Student: The surface this nanobody covers on flavin prenyltransferase UbiX spans two helices rich in charged residues, a short strand and nearby loops.

Target: MYISRVFLGITGASGVIYGVKVLELLKKAGVEVHLSISKTAERVMRLETDYDVEEVKSLADYVWDEHDMTAPPASGSYPIDAVAIVPCSTKTLAAIANGITLNLITRAAEVGLKERRRVVLVIRESPLSLVHIRNMELATMAGAIVMPAAPGFYTRPKTLEELVTTFAGRVLDALGVKHSFTPRWRQAQ

Starting nanobody: QVQLQESGGGLVQAGGSLRLSCAASGSTSRINITGWYRQAPGKQRELLASIYRSGKTIYADSVKDRFTISRDNAKNTVYLQINSLKPEDTAVYYCNSRIYVRYGRNPEYWGQGTQVTVSS

Folding the sequences together gives this model.
């Protein structure tokens, strides 16, 4: 299957830089991106990064209001190939795990699951409560790929940028997007 | 409303260099990202480099050691310096600008392209 159109939700959790990097890599891979950023995620972006929210929005092909339930990604007949929520807040995880439609972002994930598309939920929360763990189990049982924002260090990254990019490349792998952005392990330095 | 005009292409021998220019006119203060792309015959258009309004730059891995993107805000012009050119760099080079105005489809603007031909 060829992945050409992706819905990317960015929600309010630490690690919005992962979401921005996934957006950048999707665009580099030639993917049409439908972006929705929650208001909480915009606040976190301003706190955690030097990115301007308008710059981030301009990378996407489409930007949808998180509360616009009439937007194309809200419909299963619209051909979104895969859904990524990066980061996926524990509130958004809980809603998806329990079939509660809070906004366009949770609706896009719900549509992805019911249409048997890849749905990747990147969780950045530590420590985890039992409720968080149970919701991750439920989301997995519903067909989502739950992916903790826990990048490995075996690539020996020298910068934050390199570490974040390696993880974002793994998100593209989980979405089924072919790419060559993931650094290759090298035995010699 | 943004218009983009590429220039600086041409015929060059392998190992040579060119500086491509992308001059922007119209509502240029609203441009968030300017990028350079290329498309060789029979291939898909590929992103080479981008420069954000903030000054951040991003490069494709295939060109990051040979190509440099830069901007002159006074002239509303973005440059792509392309060094150590190889015959496989032969393509039409396009600049692209992206803005965000409101929800919905983002406006995206393309220039007409400039041909770069690298002879061996």
């Amino acid at each position: 299957m060829y992945i050409s159109r992706v819905f990317l939700g960015i929600t309010g959790a630490s690690g919005v830089i992962y979401g921005v990097k996934v957006l950048e890599l999707l665009k580099k891979a030639g993917v049409e991106v439908h972006l929705s950023i929650s208001k909480t995620a915009e606040r976190v972006m301003r706190l955690e990064t030097d990115y301007d929210v308008e710059e981030v929005k301009s990378l996407a092909d489409y930007v949808w209001d998180e509360h616009d339930m009439t937007a194309p990604p809200a419909s299963g007949s619209y051909p979104i190939d895969a859904v990524a929520i990066v980061p996926c807040s524990t509130k958004t995880l809980a809603a998806i795990a329990n079939g509660i439609t809070l906004n366009l972002i949770t609706r896009a994930a719900e549509v992805g699951l019911k249409e048997r598309r890849r749905v990747v939920l990147v969780i950045r929360e530590s420590p985890l409560s039992l409720v968080h763990i149970r919701n991750m189990e439920l989301a997995t049982m519903a067909g989502a790929i739950v992916m903790p924002a826990a990048p490995g260090f075996y690539t020996r990254p020298k910068t934050l940028e390199e570490l974040v990019t390696t993880f974002a490349g793994r998100v593209l792998d989980a979405l089924g997007v072919k790419h060559s952005f993931t650094p290759r392990w090298r035995q010699a330095q | 409303q943004v218009q983009l005009q590429e220039s600086g292409g041409g015929l060059v021998q392998a190992g040579g260099s060119l500086r491509l220019s992308c001059a922007a006119s119209g509502s240029t203060s609203r441009i968030n990202i300017t990028g350079w792309y290329r498309q060789a015959p029979g291939k898909q258009r590929e992103l080479l480099a981008s420069i954000y309004r903030s000054g951040k730059t991003i490069y494709a891995d295939s060109v990051k050691d040979r190509f440099t993107i830069s901007r002159d805000n006074a002239k509303n012009t973005v440059y792509l310096q392309i060094n150590s050119l190889k015959p496989e760099d032969t393509a039409v080079y396009y600049c692209n600008s992206r803005i965000y105005v409101r929800y919905g489809r983002n406006p995206e603007y393309w220039g007409q392209g400039t041909q770069v031909t690298v002879s061996s």

How should I read the trials?

Tutor: All structures and outcomes here are computed, not measured. Each trial alters the incumbent, the best binder so far. Numbering runs sequentially along each chain, without antibody conventions.

Student: What does Y52N do in CDR2?

Tutor: It ranks far lower than the start. The binder's Tyr52 hydrogen-bonds to target Glu24 and rests against Glu55, while the shorter Asn touches and bonds to Glu55 alone. Losing the link between two helices may be the cost. The starting design stays.

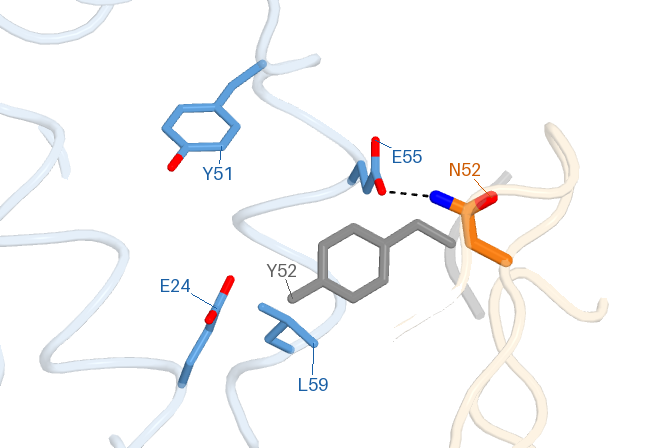
Y52N near target Glu24, Tyr51, Glu55 and Leu59, with the old side chain gray, the new orange and target residues blue. In every panel, a dashed line is a polar contact in that particular model; a bond that most other predictions lack is treated as absent in the text.

Student: And N32F, I33L, R53Q and I99V together?

Tutor: That variant is a far poorer predicted binder and is dropped. Originally, binder Asn32 touches target Glu55 and Ser58, Ile33 meets Leu59, Arg53 bonds through backbone to Glu55, and Ile99 grazes Ser58. The variant has no reliable placement, so I cannot single out a cause.

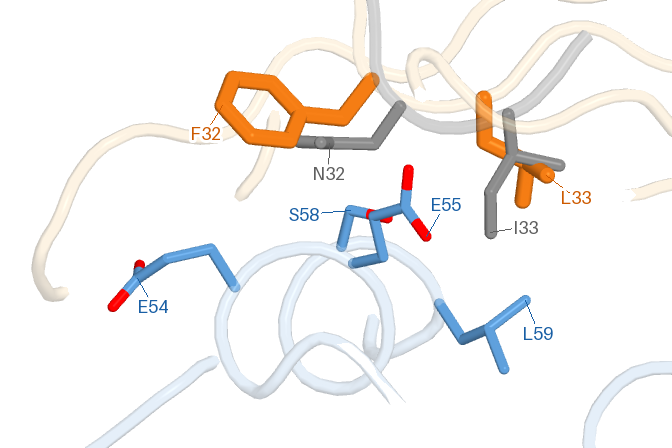
N32F and I33L beside target Glu54, Glu55, Ser58 and Leu59.

Student: What about I33L alone, in CDR1?

Tutor: It is predicted to be harmless, but no improvement, so the incumbent stands. Leu, like Ile, makes a hydrophobic contact with target Leu59. By itself, then, it does not account for the previous result.

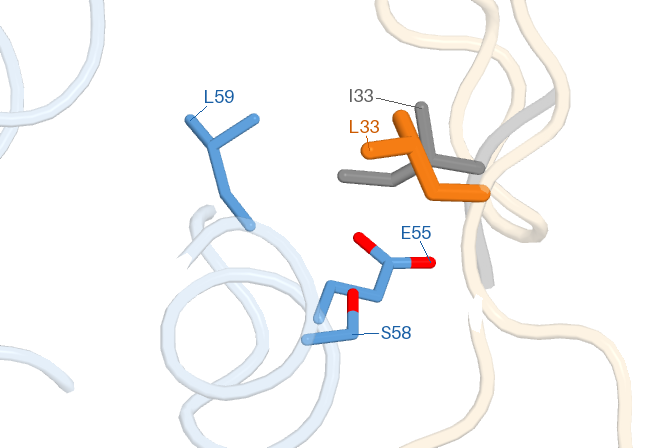
I33L beside target Glu55, Ser58 and Leu59.

Student: Suppose I33L comes with K56R, Y100V and Y103N.

Tutor: This combination ranks higher and becomes the incumbent. Binder Leu33 now touches target Ser58 as well as Leu59. Arg56 keeps the lysine's contact with target Tyr51 and adds a salt bridge to Glu24. In CDR3, Val100 retains the tyrosine's contacts with target Glu54, Lys57 and Ser58, but not Val63. Where binder Tyr103 lies against target Val63, Trp64 and Asp65, Asn103 touches Trp64 and hydrogen-bonds to Asp68 and the Asp65 backbone. The new polar contacts may help, but no substitution can claim the credit alone.

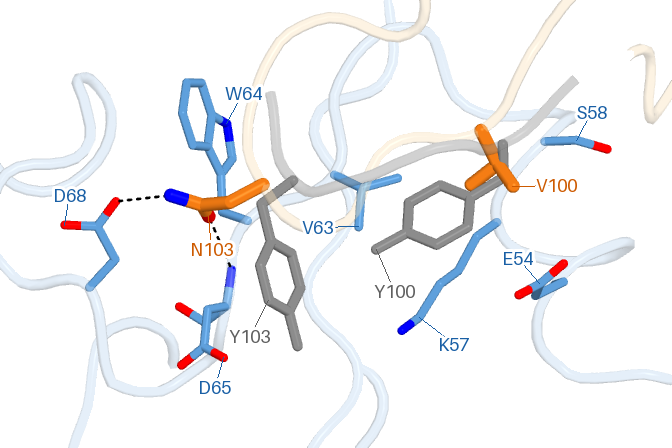
Y103N and Y100V among target Glu54, Lys57, Ser58, Val63, Trp64, Asp65 and Asp68.

Student: How does E108D fare in CDR3?

Tutor: It is predicted to be helpful and is carried forward. Binder Glu108 has no consistent target contact, and Asp108 sits near the target's likewise negative Asp61, which hardly explains a gain. The effect may be indirect, since binder Tyr52 now touches target Leu59, and binder Arg98 touches Ser58.

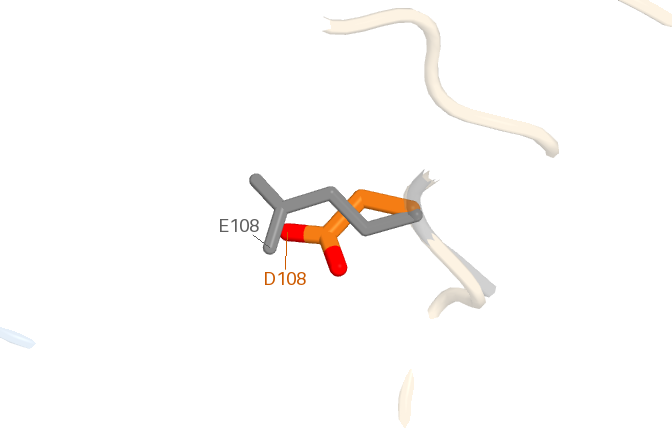
E108D, with no target residue near enough to draw.

Student: What happens with N106R in the same loop?

Tutor: It ranks far lower and is set aside. The binder's Asn106 side chain hydrogen-bonds to the backbone of target Lys57 and Ala60. Arg keeps the main-chain bond to target Asp61 and lies against Lys57, Asp61, Tyr62 and Val63, but loses both side-chain bonds. Binder Val100 also loses touch with target Lys57 and Ser58, suggesting crowding.

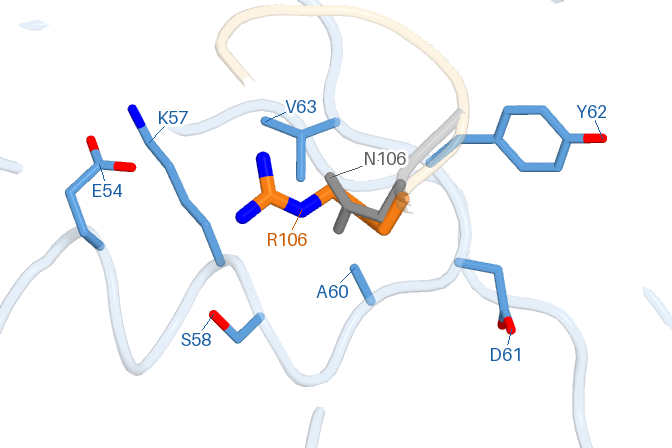
N106R among target Glu54, Lys57, Ser58, Ala60, Asp61, Tyr62 and Val63.

Student: And N106Y?

Tutor: This too is a far poorer predicted binder, so Asn106 stays. Tyr rests on target Lys57, Ser58 and Val63, yet the same two hydrogen bonds and Val100 contacts disappear. With charged and aromatic replacements faring alike, I infer that the site suits a compact amide that can bond to the target's backbone.

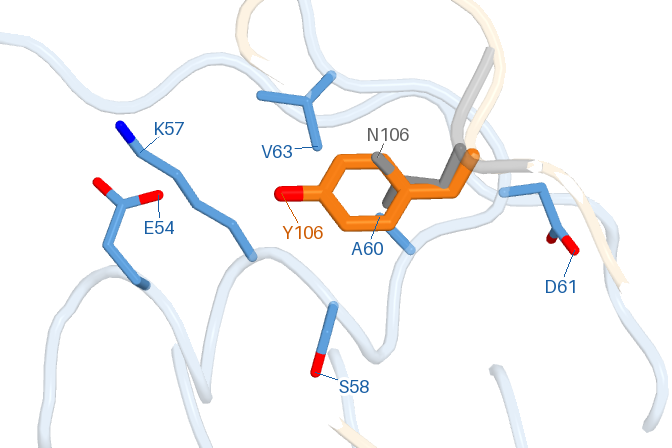
N106Y among target Glu54, Lys57, Ser58, Ala60, Asp61 and Val63.

Student: What about R105W, next door?

Tutor: The ranking hardly moves, and the incumbent remains. Arg and Trp both lie against target Tyr62, so a broad side chain may matter more here than charge. Binder Arg98 loses its bonds to the backbone of target Ser58 and Leu59, with no evident net cost.

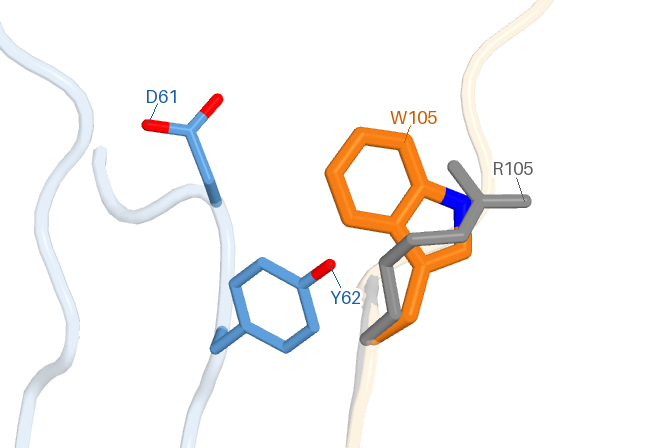
R105W beside target Asp61 and Tyr62.

Student: What does S54G do in CDR2?

Tutor: It is predicted to be harmless, though it is not adopted. Binder Ser54 bonds to target Glu55 through both hydroxyl and backbone. Gly keeps only the backbone bond, so the hydroxyl appears dispensable.

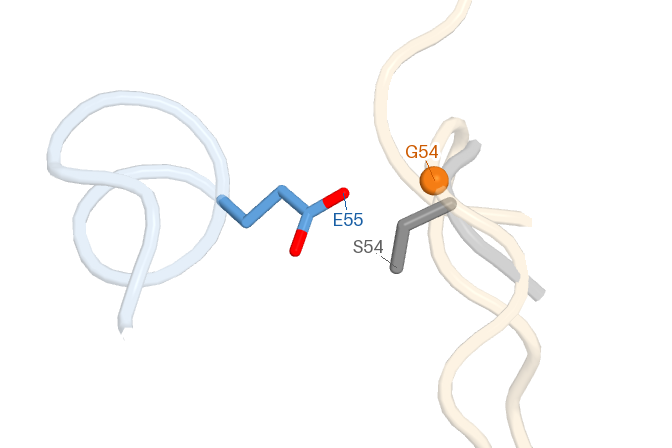
S54G beside target Glu55.

Student: And Y52N on the present incumbent?

Tutor: This time it is a better predicted binder and takes over. Here binder Tyr52 touches target Glu55 and Leu59 but already lacks its Glu24 bond, so Asn may sacrifice less while adding a hydrogen bond to Glu55. The binder's Ile58 also gains contact with target Lys28, and the binder's framework Asp61 forms a salt bridge to that lysine. The same substitution can fare oppositely in different surroundings.

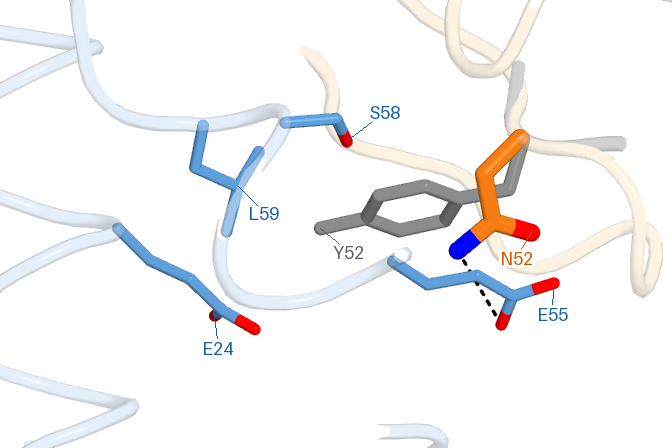
Y52N near target Glu24, Glu55, Ser58 and Leu59.

Student: What about N52A, R56Y, Y59N and R98Q together?

Tutor: The set is predicted to be harmful and is not kept. Binder Ala52 cannot make the asparagine's hydrogen bond to target Glu55. Tyr56 still touches target Tyr51 and adds a bond to Glu24, while Asn59 preserves a backbone bond to Lys28. Gln98 keeps the arginine's bond to the target's Ala60 backbone, but loses its Ser58 contacts and its salt bridge to target Asp61. The losses at 52 and 98 are plausible causes, though neither is isolated.

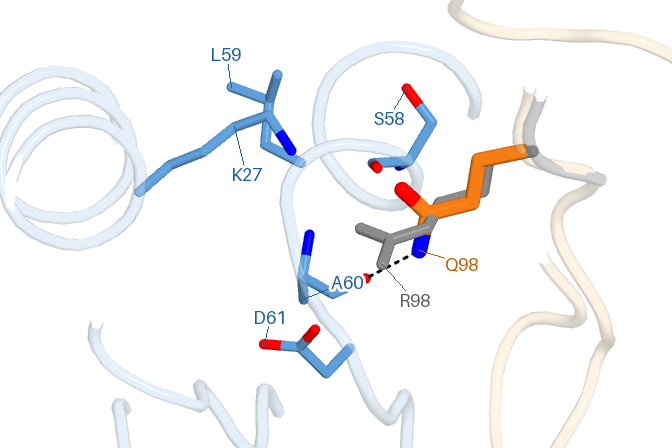
R98Q near target Lys27, Ser58, Leu59, Ala60 and Asp61.

Student: And R53M, S54T, R98Y and G104Y?

Tutor: They rank far lower, with no dependable binding arrangement, and are discarded. In the incumbent, binder Arg53 only brushes the target, Ser54 bonds to target Glu55, Arg98 pairs with target Asp61, and Gly104 bonds backbone to backbone with target Val63. Tyr cannot form that salt bridge and might crowd the glycine's place, but both explanations are conjecture.

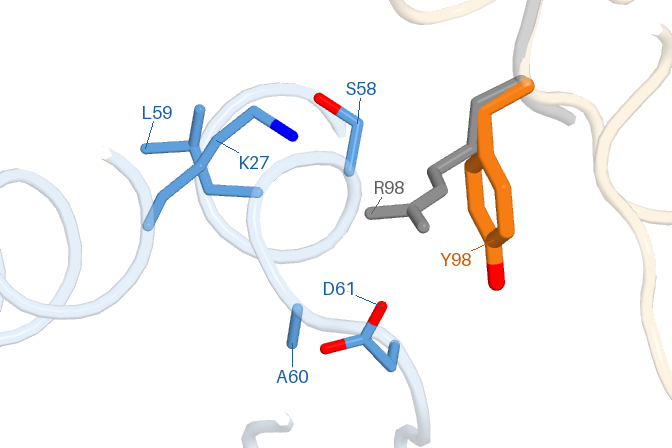
R98Y, overlaid on the earlier design's pose, near target Lys27, Ser58, Leu59, Ala60 and Asp61.

Student: How does N52S compare?

Tutor: It ranks about level, so Asn52 stays. Ser also touches and hydrogen-bonds to target Glu55, suggesting that either small donor serves in this setting.

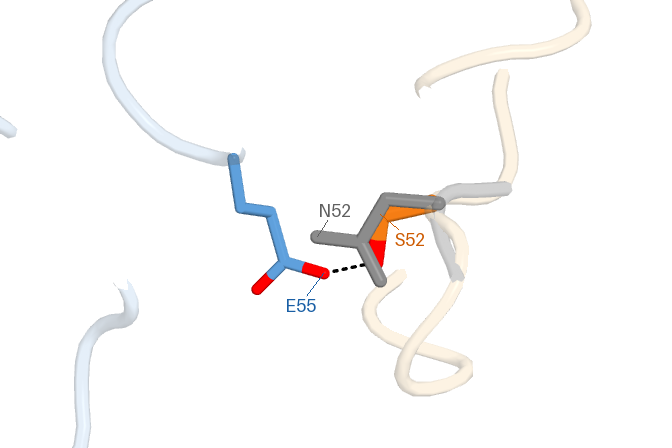
N52S beside target Glu55.

Student: What does N32R do in CDR1?

Tutor: It is predicted to be harmless, without displacing the incumbent. Both Asn and Arg only skim target Glu54 and Ser58, and the added charge finds no salt bridge.

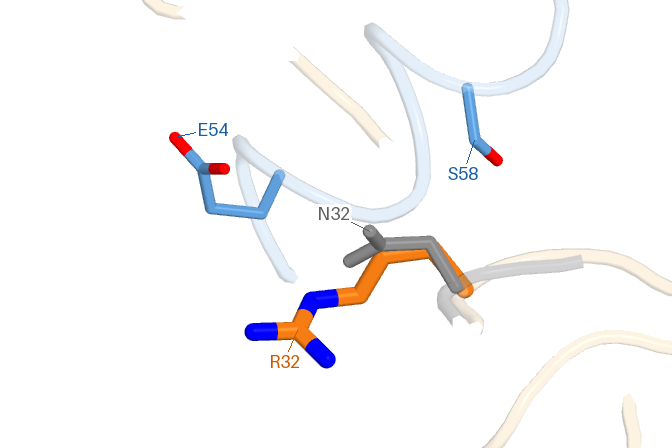
N32R near target Glu54 and Ser58.

Student: And R102W, N103F, R105F and N106G in CDR3?

Tutor: That is a far poorer predicted binder and is dropped. Beforehand, binder Arg102 grazes target Val63 and Arg105 rests on Tyr62, while Asn103 and Asn106 supply hydrogen bonds. Phe and Gly cannot replace those amides, which may matter, but the variant's placement is too uncertain to show new contacts or apportion blame.

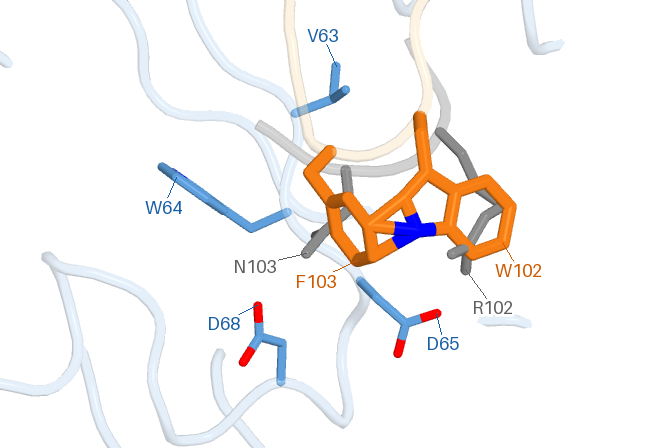
N103F and R102W, overlaid on the earlier design's pose, near target Val63, Trp64, Asp65 and Asp68.

Student: Which design is best overall?

Tutor: The one carrying I33L, Y52N, K56R, Y100V, Y103N and E108D. It ranks far higher than the start, and its interface is predicted with confidence.

Final nanobody: QVQLQESGGGLVQAGGSLRLSCAASGSTSRINLTGWYRQAPGKQRELLASINRSGRTIYADSVKDRFTISRDNAKNTVYLQINSLKPEDTAVYYCNSRIVVRNGRNPDYWGQGTQVTVSS

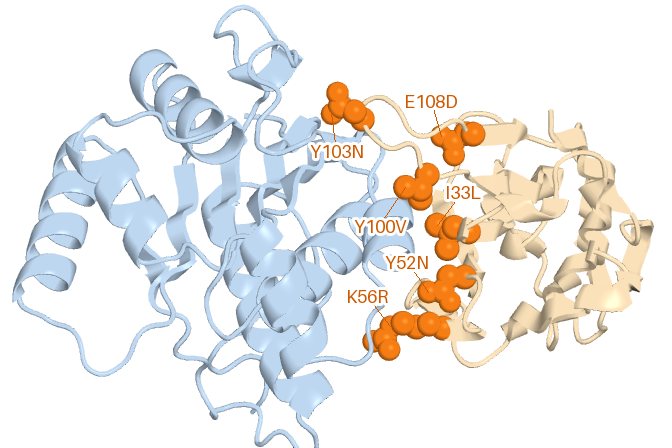
The final complex, with the target pale blue, the binder pale orange and side chains that differ from the start as orange spheres.

Student: So what does this target want from a binder?

Tutor: The predictions favor hydrogen bonds to its exposed backbone from Lys57 to Asp65. The clearest case is binder Asn106, supported by Gly104's main-chain bond, Asn103, which also reaches target Asp68, and Arg98, which pairs with target Asp61. Support for those three comes from contacts and combined substitutions only.

On the helices, the best design places a small donor at binder position 52, Asn or Ser, against target Glu55, though the starting design prefers Tyr there. Aliphatic side chains at binder positions 33, 58 and 100 cover the target's Lys57 to Leu59 stretch, and the binder's Asp61 meets target Lys28. Asp is favored over Glu at binder position 108, for unclear reasons, while positions 32, 54 and 105 each tolerate the single substitution tried.

The predictions argue against bulky side chains at binder position 106 and, less directly, against trading CDR3's hydrogen-bonding residues for aromatics.